# Side-chain swaps in an antibody Fv against a Cro/CI family regulator

The target was a transcriptional regulator of the Cro/CI family from Enterococcus faecalis. Its site combined the amino terminus and the adjoining helix with two stretches farther along the chain, each running from a helix into a loop.

Target sequence: MESRLLFLRIKNNYTQSFVSNYIHCSQSAYSRYESGATMVPVDILVKLSLLYSTSVDYILCLTDNPECYTKLNCITISNRK

Starting antibody Fv, with heavy-chain and light-chain variable domains: VH: QVQLQESGPGLVKPSETLSLTCTVSGFSVTRYRNHWVRQAPGKGLEWLGVIRFNRRTNYNTPFTSRLTISVDTSKNQFSLKLSSVTAADTAVYYCARSSSLALAHWGQGTLVTVSS VL: EIVLTQSPDFQSVTPKEKVTITCRASQSVDIAPHWYQQKPDQSPKLLIKHFSLLESGIPSRFSGSGSGTDFTLTINSLEAEDAATYYCQQSDKRPYTFGQGTKLEIK

Predicted starting complex, target first:
Amino acid sequence: MESRLLFLRIKNNYTQSFVSNYIHCSQSAYSRYESGATMVPVDILVKLSLLYSTSVDYILCLTDNPECYTKLNCITISNRK
Amino acid sequence: QVQLQESGPGLVKPSETLSLTCTVSGFSVTRYRNHWVRQAPGKGLEWLGVIRFNRRTNYNTPFTSRLTISVDTSKNQFSLKLSSVTAADTAVYYCARSSSLALAHWGQGTLVTVSS
Amino acid sequence: EIVLTQSPDFQSVTPKEKVTITCRASQSVDIAPHWYQQKPDQSPKLLIKHFSLLESGIPSRFSGSGSGTDFTLTINSLEAEDAATYYCQQSDKRPYTFGQGTKLEIK
Repeated sequence: MESRLLFLRIKNNYTQSFVSNYIHCSQSAYSRYESGATMVPVDILVKLSLLYSTSVDYILCLTDNPECYTKLNCITISNRK
Repeated sequence: QVQLQESGPGLVKPSETLSLTCTVSGFSVTRYRNHWVRQAPGKGLEWLGVIRFNRRTNYNTPFTSRLTISVDTSKNQFSLKLSSVTAADTAVYYCARSSSLALAHWGQGTLVTVSS
Repeated sequence: EIVLTQSPDFQSVTPKEKVTITCRASQSVDIAPHWYQQKPDQSPKLLIKHFSLLESGIPSRFSGSGSGTDFTLTINSLEAEDAATYYCQQSDKRPYTFGQGTKLEIK
């Protein structure tokens, strides 16, 4: 499944190791999610939407609107640079 | 190994429908976004449209009334139909698969000539 | 629609020299550009994705940089096999668009 995961990681200047640690999986598993070789579990999609402060729909290319649907579920992780 | 191959008639008469099929292997046609791109002789690349894993499509603006992109999951194929063609539709037609929004995999292309 | 304007349209270059191709977008873009190489009678080949990421199997002499509206493709020691037409492409906003192309020839 194609996604915006690579774009979002590069835009935020994150490594695959950083993202994989955030979602508690191996870097190789994250790499397969990012390339679309493996389907992303729903719970991981939710964690990634929180990491990137965006919607699951945006991550999955279902919308071009990057804005999160609610502020209470969107946290900017700028302090983790 | 990811492969894409275009097939279809190389000659189409004006006002008729151009119909092409892309046969894919090494991936399921429904797991990625699949694109059609064309190149008129001596000209640049022109994006035509895309079909997604949920079968929704987006078409380039000039083609919205004439273009249909569809999938056949049983054959692992996706297809292009462009209606009411003119000489301006003469081009090499490429199918391509995007990966992370970049067109990483391309077919070899097929020339379609619109001529009476 | 986002127009991508490449410069130059054509460049004749000497092997081993550094070559820079520019791509200017009519609006700021986040997910572009991607860079493609096309040799005569061949399909386009992805070189650089997301303005700076080298695609697997592409020689390290190719690199990309830029932000906002201004992007560059650099070939840091031109090889004879690099003679081709190069296209930038954006996938930020539909319709997706390509630059008009830059043809490189070897002198």

All structures and binding outcomes here were predicted by computer, and none was measured. Residues were numbered sequentially along each chain, without an antibody numbering scheme. Each mutant was built from and compared with the best design so far, called the reference.

## The heavy-chain loops and light-chain CDR-L2

The first mutant carried heavy-chain Leu101→Trp, in CDR-H3. The starting design could not be placed reliably on the target, so the leucine's partners were unknown. The mutant was predicted to bind more loosely, and the leucine stayed. The larger tryptophan had no dependable contacts to explain the loss.

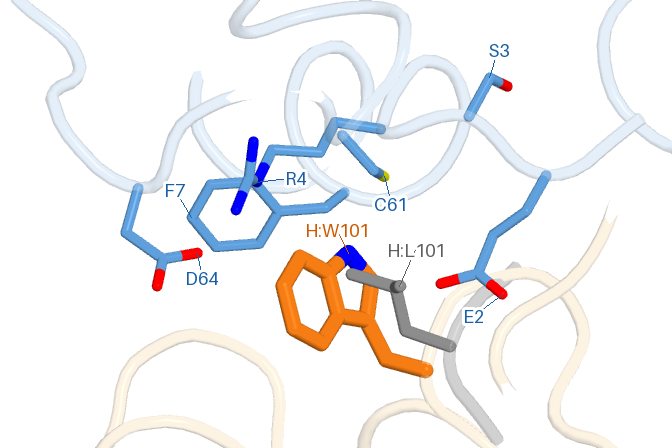
Heavy-chain Leu101→Trp is shown near target Glu2, Arg4 and Phe7, with the old side chain gray, the new one orange and target residues blue. Here and below, any dashes link polar atoms that lie close in one sampled model; some don't hold up in repeat predictions, and the text doesn't count them.

Light-chain Leu53→Trp enlarged a CDR-L2 residue whose contacts were likewise undefined. Under this swap, computed binding was worse, and it was set aside. The complex remained too uncertain to show why.

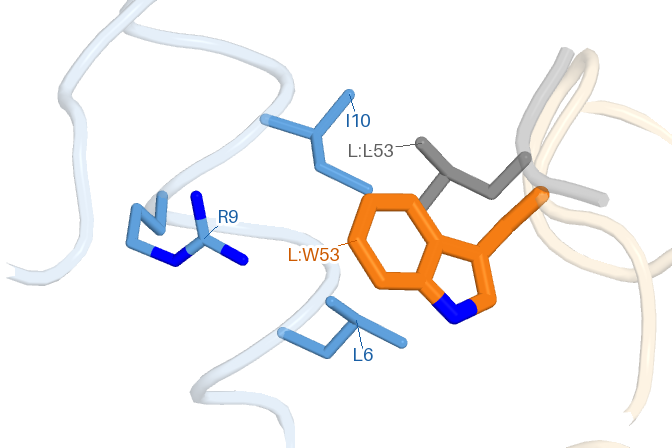
Light-chain Leu53→Trp is shown with target Leu6, Arg9 and Ile10.

Heavy-chain Ser100→Phe replaced a small polar residue of CDR-H3, with no assignable partner, by an aromatic one. Predicted affinity was lower than that of the reference. Either the added bulk or the missing hydroxyl could have mattered, but no reliable structure distinguished them.

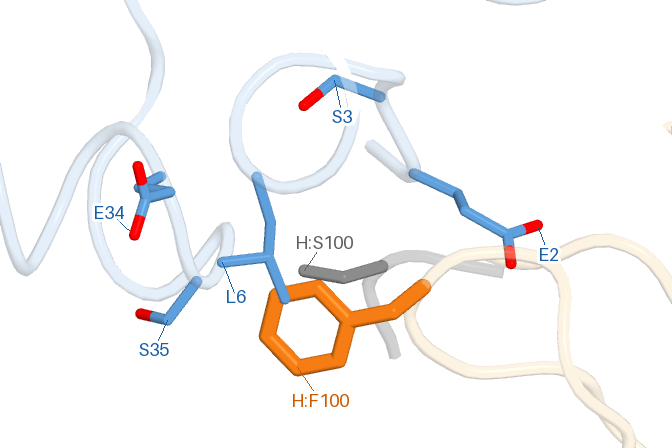
Heavy-chain Ser100→Phe is shown with target Leu6, Glu34 and Ser35.

The next mutant paired heavy-chain Arg33→Lys in CDR-H1 with heavy-chain Ser98→Asn in CDR-H3. Neither original residue had established contacts. The pair yielded a binder expected to grip the target less firmly. Both swaps preserved charge, and with the binding arrangement still unresolved, neither could be singled out as the cause.

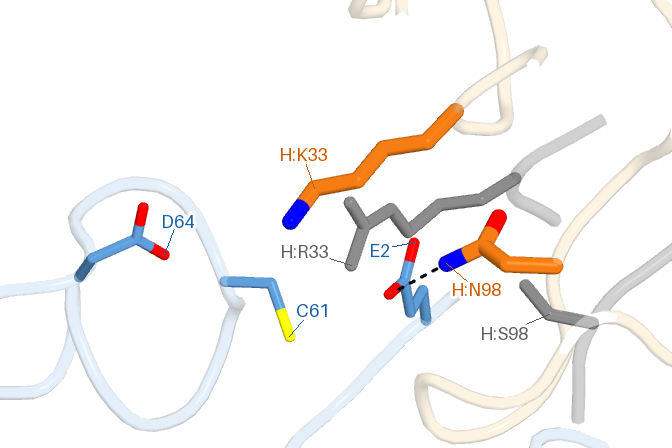
Heavy-chain Arg33→Lys and Ser98→Asn are shown with target Glu2, Cys61 and Asp64.

Heavy-chain Tyr32→Gln exchanged a CDR-H1 ring, its partners also unknown, for a flexible amide. Versus the reference, the mutant was modelled to bind worse. The loss of aromatic surface was a possible cause, although no trustworthy contacts supported that reading.

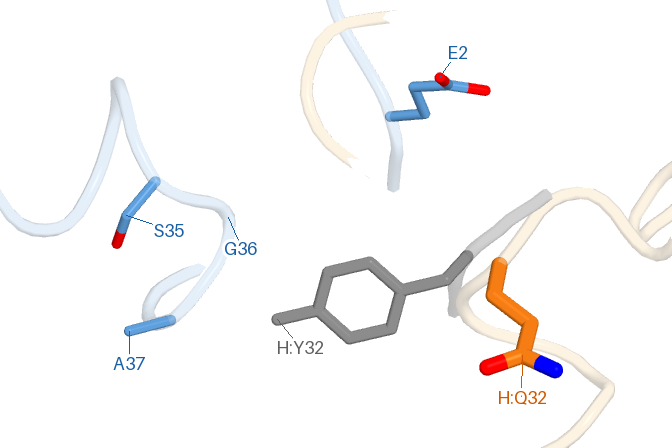
Heavy-chain Tyr32→Gln is shown with target Glu2, Gly36 and Ala37.

Heavy-chain Ser99→Leu put a branched hydrocarbon in place of another CDR-H3 serine of uncertain role. This mutant was predicted to be a weaker binder, and the starting design remained the reference. Its placement was again too doubtful to suggest a reason.

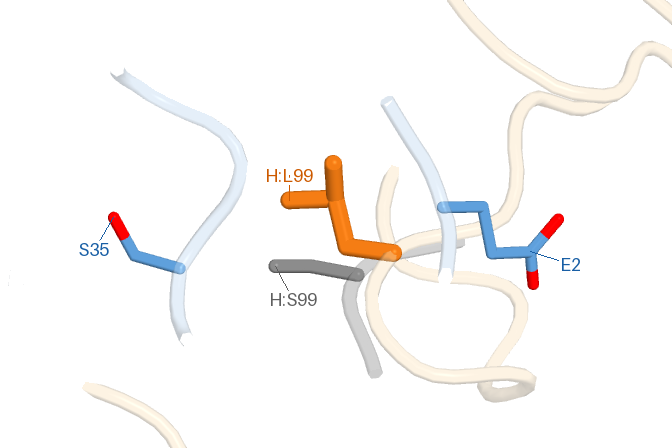
Heavy-chain Ser99→Leu is shown with target Glu2 and Ser35.

Heavy-chain Leu101→Met replaced the CDR-H3 leucine, still without defined contacts, by an unbranched side chain of similar size. The mutant was predicted to bind far more tightly and became the reference. The complex now had a well-defined arrangement, in which Met101 lay against target Arg4 and Phe7 and its backbone hydrogen-bonded to target Glu2. A slender, flexible methionine probably fitted a space that suited neither branched leucine nor bulky tryptophan.

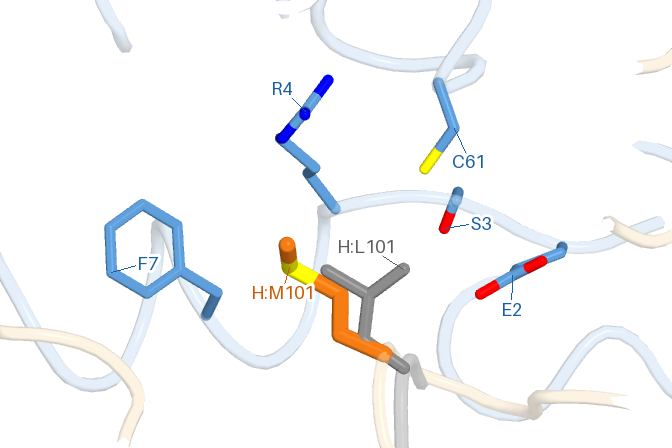
Heavy-chain Leu101→Met is shown with target Glu2, Arg4 and Phe7.

Heavy-chain Ser98→Arg altered a serine that hydrogen-bonded to target Glu2. Under this swap, predicted binding was worse, so the serine was retained. Arg98 formed a salt bridge with Glu2 but also approached the positive target Arg4. Meanwhile, heavy-chain Arg33 lost its salt bridge, packing and backbone hydrogen bond with Glu2 and engaged target Cys61 and Asp64 instead. The new arginine apparently displaced an existing partner of the glutamate while adding repulsion.

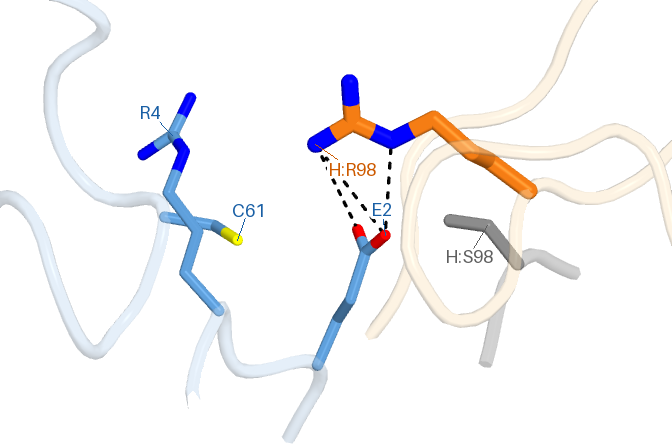
Heavy-chain Ser98→Arg is shown with target Glu2, Arg4 and Cys61.

## Around target Met1 and the Cys61 to Asp64 loop

Heavy-chain Phe53→Leu trimmed a CDR-H2 residue that rested on target Met1 and Leu62. Computed affinity was higher, and this mutant became the reference. The leucine touched only Met1, so the contacts alone did not explain the gain. A smaller hydrophobic group may have let the loop settle more comfortably.

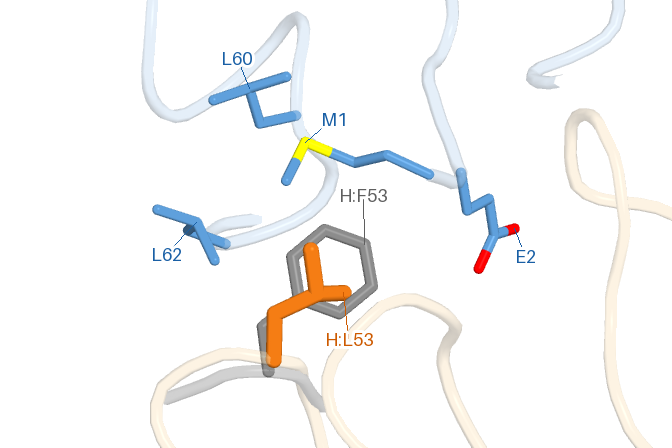
Heavy-chain Phe53→Leu is shown with target Met1 and Leu62.

Heavy-chain Arg52→Asn changed the neighbouring residue. The arginine had formed a salt bridge with target Asp64, hydrogen-bonded to the backbone of target Cys61 and leaned on Leu62, while sitting near the like charge of target Arg4. The swap yielded a binder predicted to grip more firmly, and it was carried forward.

Asn52 only grazed Cys61 and Leu62. Light-chain Arg94 took over the hydrogen bond to Cys61 and bonded through its own backbone to Asp64, although it now lay near Arg4. Heavy-chain Arg33 was no longer close to Arg4, and heavy-chain Tyr32 lost a hydrogen bond to target Met1. Relief of crowding among positive charges plausibly outweighed the contacts given up.

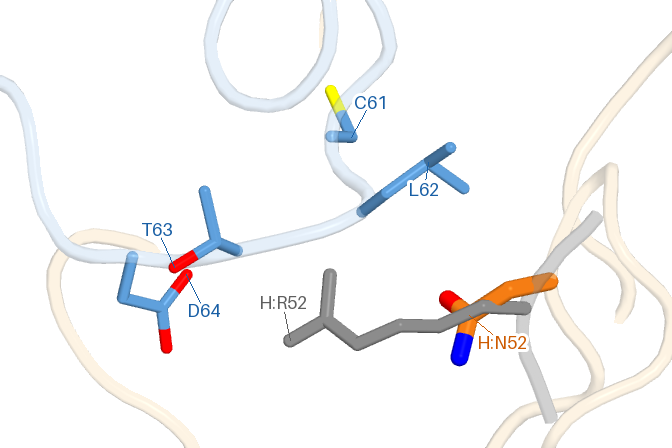
Heavy-chain Arg52→Asn is shown with target Cys61, Leu62 and Asp64.

Heavy-chain Arg31→Ser shortened a CDR-H1 residue that lay against target Met39 and shared a backbone-to-backbone hydrogen bond with target Glu2. Versus the reference, the mutant was expected to bind worse, and it was dropped. Serine kept the backbone bond but lost Met39, while heavy-chain Tyr32 regained its bond to Met1. The arginine's value probably lay in its reach, since its long side chain offered a packing surface as well as a charge.

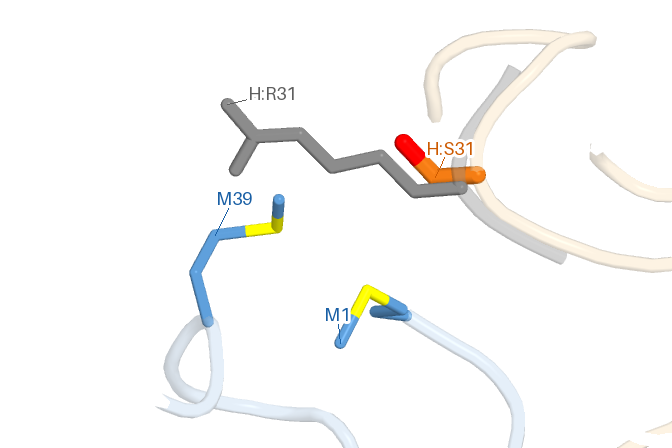
Heavy-chain Arg31→Ser is shown with target Met1 and Met39.

Light-chain Arg94→Ser, in CDR-L3, removed the arginine that lay near target Arg4, hydrogen-bonded to Cys61 and held Asp64 by a salt bridge and a backbone hydrogen bond. In predicted binding, the mutant was about the same as the reference, which was kept. Ser94 preserved the backbone bond, and light-chain Tyr96 gained packing and a hydrogen bond with Asp64. Heavy-chain Arg33 again came near Arg4. The tyrosine's new contacts may have offset the lost salt bridge.

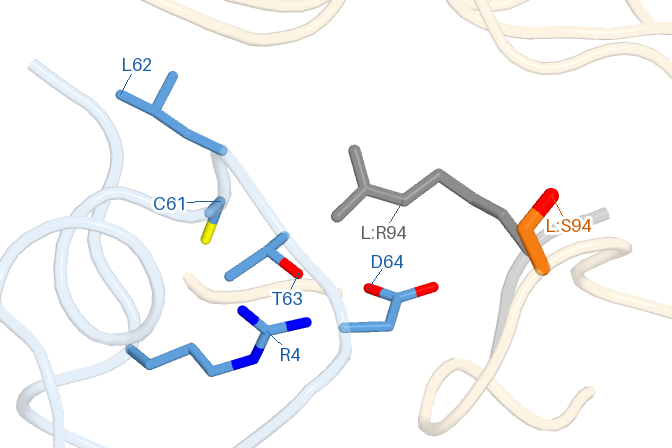
Light-chain Arg94→Ser is shown with target Arg4, Cys61 and Asp64.

Heavy-chain Asn52→Phe placed a ring where the asparagine had only brushed target Cys61 and Leu62. The mutant was modelled to bind far more loosely, and the asparagine stayed. Phe52 pressed against both residues, but light-chain Arg94 lost its hydrogen bond to Cys61, and heavy-chain Arg33 replaced it near target Arg4. Since asparagine outperformed both arginine and phenylalanine, bulk at this position probably disturbed the surrounding polar network, even as it added direct contact.

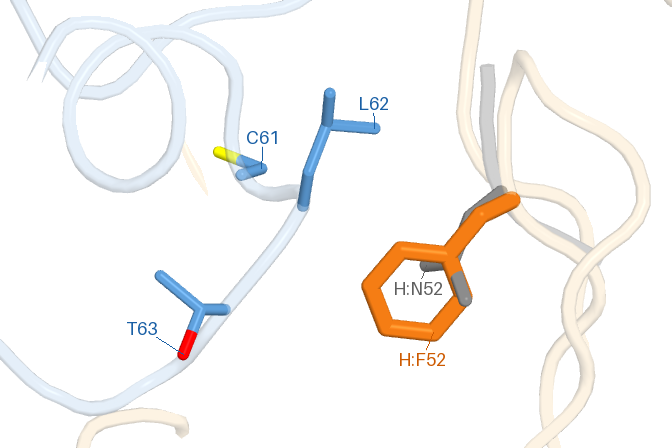
Heavy-chain Asn52→Phe is shown with target Cys61, Leu62 and Thr63.

## The light-chain loops and heavy-chain CDR-H1

Light-chain Pro33→Leu in CDR-L1 was combined with light-chain Phe51→Ala in CDR-L2. Neither original residue touched the target consistently. Under the two swaps, predicted binding was better, and both entered the reference. The new residues made no lasting contact either, but light-chain Ala32 now met target Phe7, and heavy-chain Ser100 hydrogen-bonded to the backbone of target Glu34. An indirect adjustment of the loops seemed likely, although the share due to each swap was unknown.

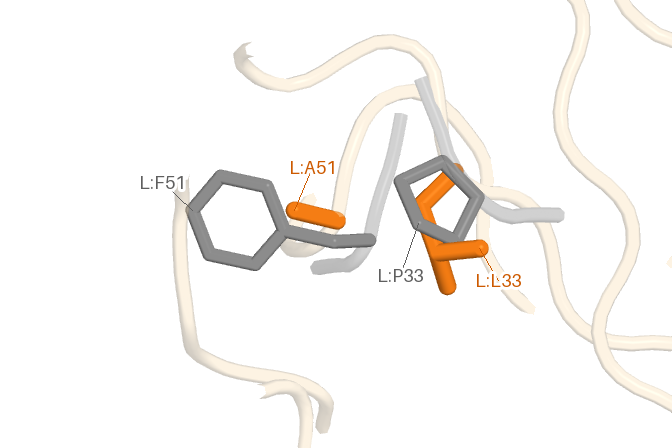
Light-chain Pro33→Leu and Phe51→Ala are shown, with no target residue near enough to be drawn.

Heavy-chain Arg33→His was paired with light-chain Lys93→Val. The arginine had lain against target Glu2 and Cys61, holding Glu2 by a salt bridge and a backbone hydrogen bond, whereas the lysine scarcely reached target Asp64. Computed affinity was lower, and neither swap was kept.

His33 retained the packing and backbone bond and added a hydrogen bond to the backbone of target Leu60, but the salt bridge disappeared. Heavy-chain Tyr32 shifted its packing from target Gly36 to Met1, and heavy-chain Ser100 lost its bond to Glu34. Val93 remained peripheral. The missing salt bridge was a plausible cause, but the paired swaps could not establish it.

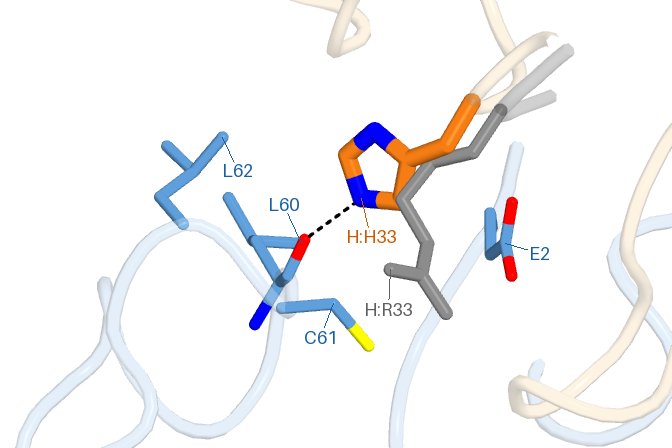
Heavy-chain Arg33→His is shown with target Glu2, Leu60 and Cys61.

Light-chain His50→Phe exchanged a CDR-L2 ring that sat against target Leu6 and Phe7 for a less polar one. The resulting binder was predicted to grip about as firmly as the reference, so the histidine stayed. Phe50 covered the same residues, and heavy-chain Leu53 gained packing against target Met1. Either ring apparently served this hydrophobic face of the helix.

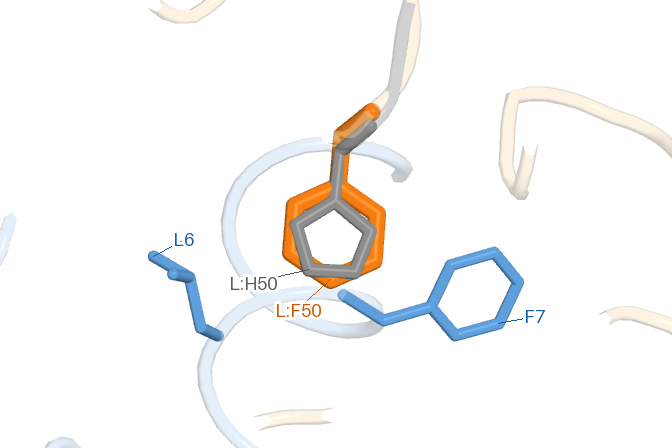
Light-chain His50→Phe is shown with target Leu6 and Phe7.

## The interface as a whole

The best design carried heavy-chain Arg52→Asn, Phe53→Leu and Leu101→Met, together with light-chain Pro33→Leu and Phe51→Ala. It was predicted to bind far better than the start, and its interface was modelled with confidence.

Final sequence: VH: QVQLQESGPGLVKPSETLSLTCTVSGFSVTRYRNHWVRQAPGKGLEWLGVINLNRRTNYNTPFTSRLTISVDTSKNQFSLKLSSVTAADTAVYYCARSSSMALAHWGQGTLVTVSS VL: EIVLTQSPDFQSVTPKEKVTITCRASQSVDIALHWYQQKPDQSPKLLIKHASLLESGIPSRFSGSGSGTDFTLTINSLEAEDAATYYCQQSDKRPYTFGQGTKLEIK

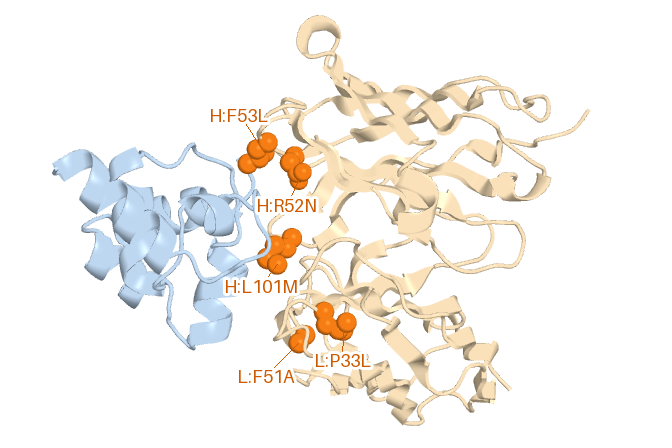
The whole final complex is shown with the target pale blue, the binder pale orange and the side chains that differ from the start as orange spheres.

The predictions favored a heavy chain organised around target Glu2. The backbones of heavy-chain residues 31, 33 and 101 hydrogen-bonded to it, Ser98 offered a small hydroxyl group, and Arg33 supplied the countercharge. Flexible, hydrophobic heavy-chain Met101, against target Arg4 and Phe7, gave the largest gain. A long side chain at heavy-chain 31 reached target Met39, and the tyrosine at 32 covered target Glu2 and Gly36.

Beside the target's Cys61 to Asp64 loop, the predictions favored modest size, with asparagine at heavy-chain 52 and leucine at 53. Target Asp64 accepted either a salt bridge from light-chain Arg94 or neutral hydrogen-bonding partners. Along the helix, light-chain Ile31, Ala32, Leu53 and a ring at position 50 covered target Leu6, Phe7 and Ile10, while light-chain Asp30 paired with target Lys11. Light-chain Leu33 and Ala51 were favored as a pair despite lacking steady contact with the target.

The predictions disfavored large side chains at heavy-chain 52 and 98, and extra positive charge near target Arg4. In the poorly placed starting design, they also disfavored bulk at heavy-chain 99 and 100, and tryptophan at heavy-chain 101 or light-chain 53. Overall, they favored side chains that fitted the available space and left the network around target Glu2 intact.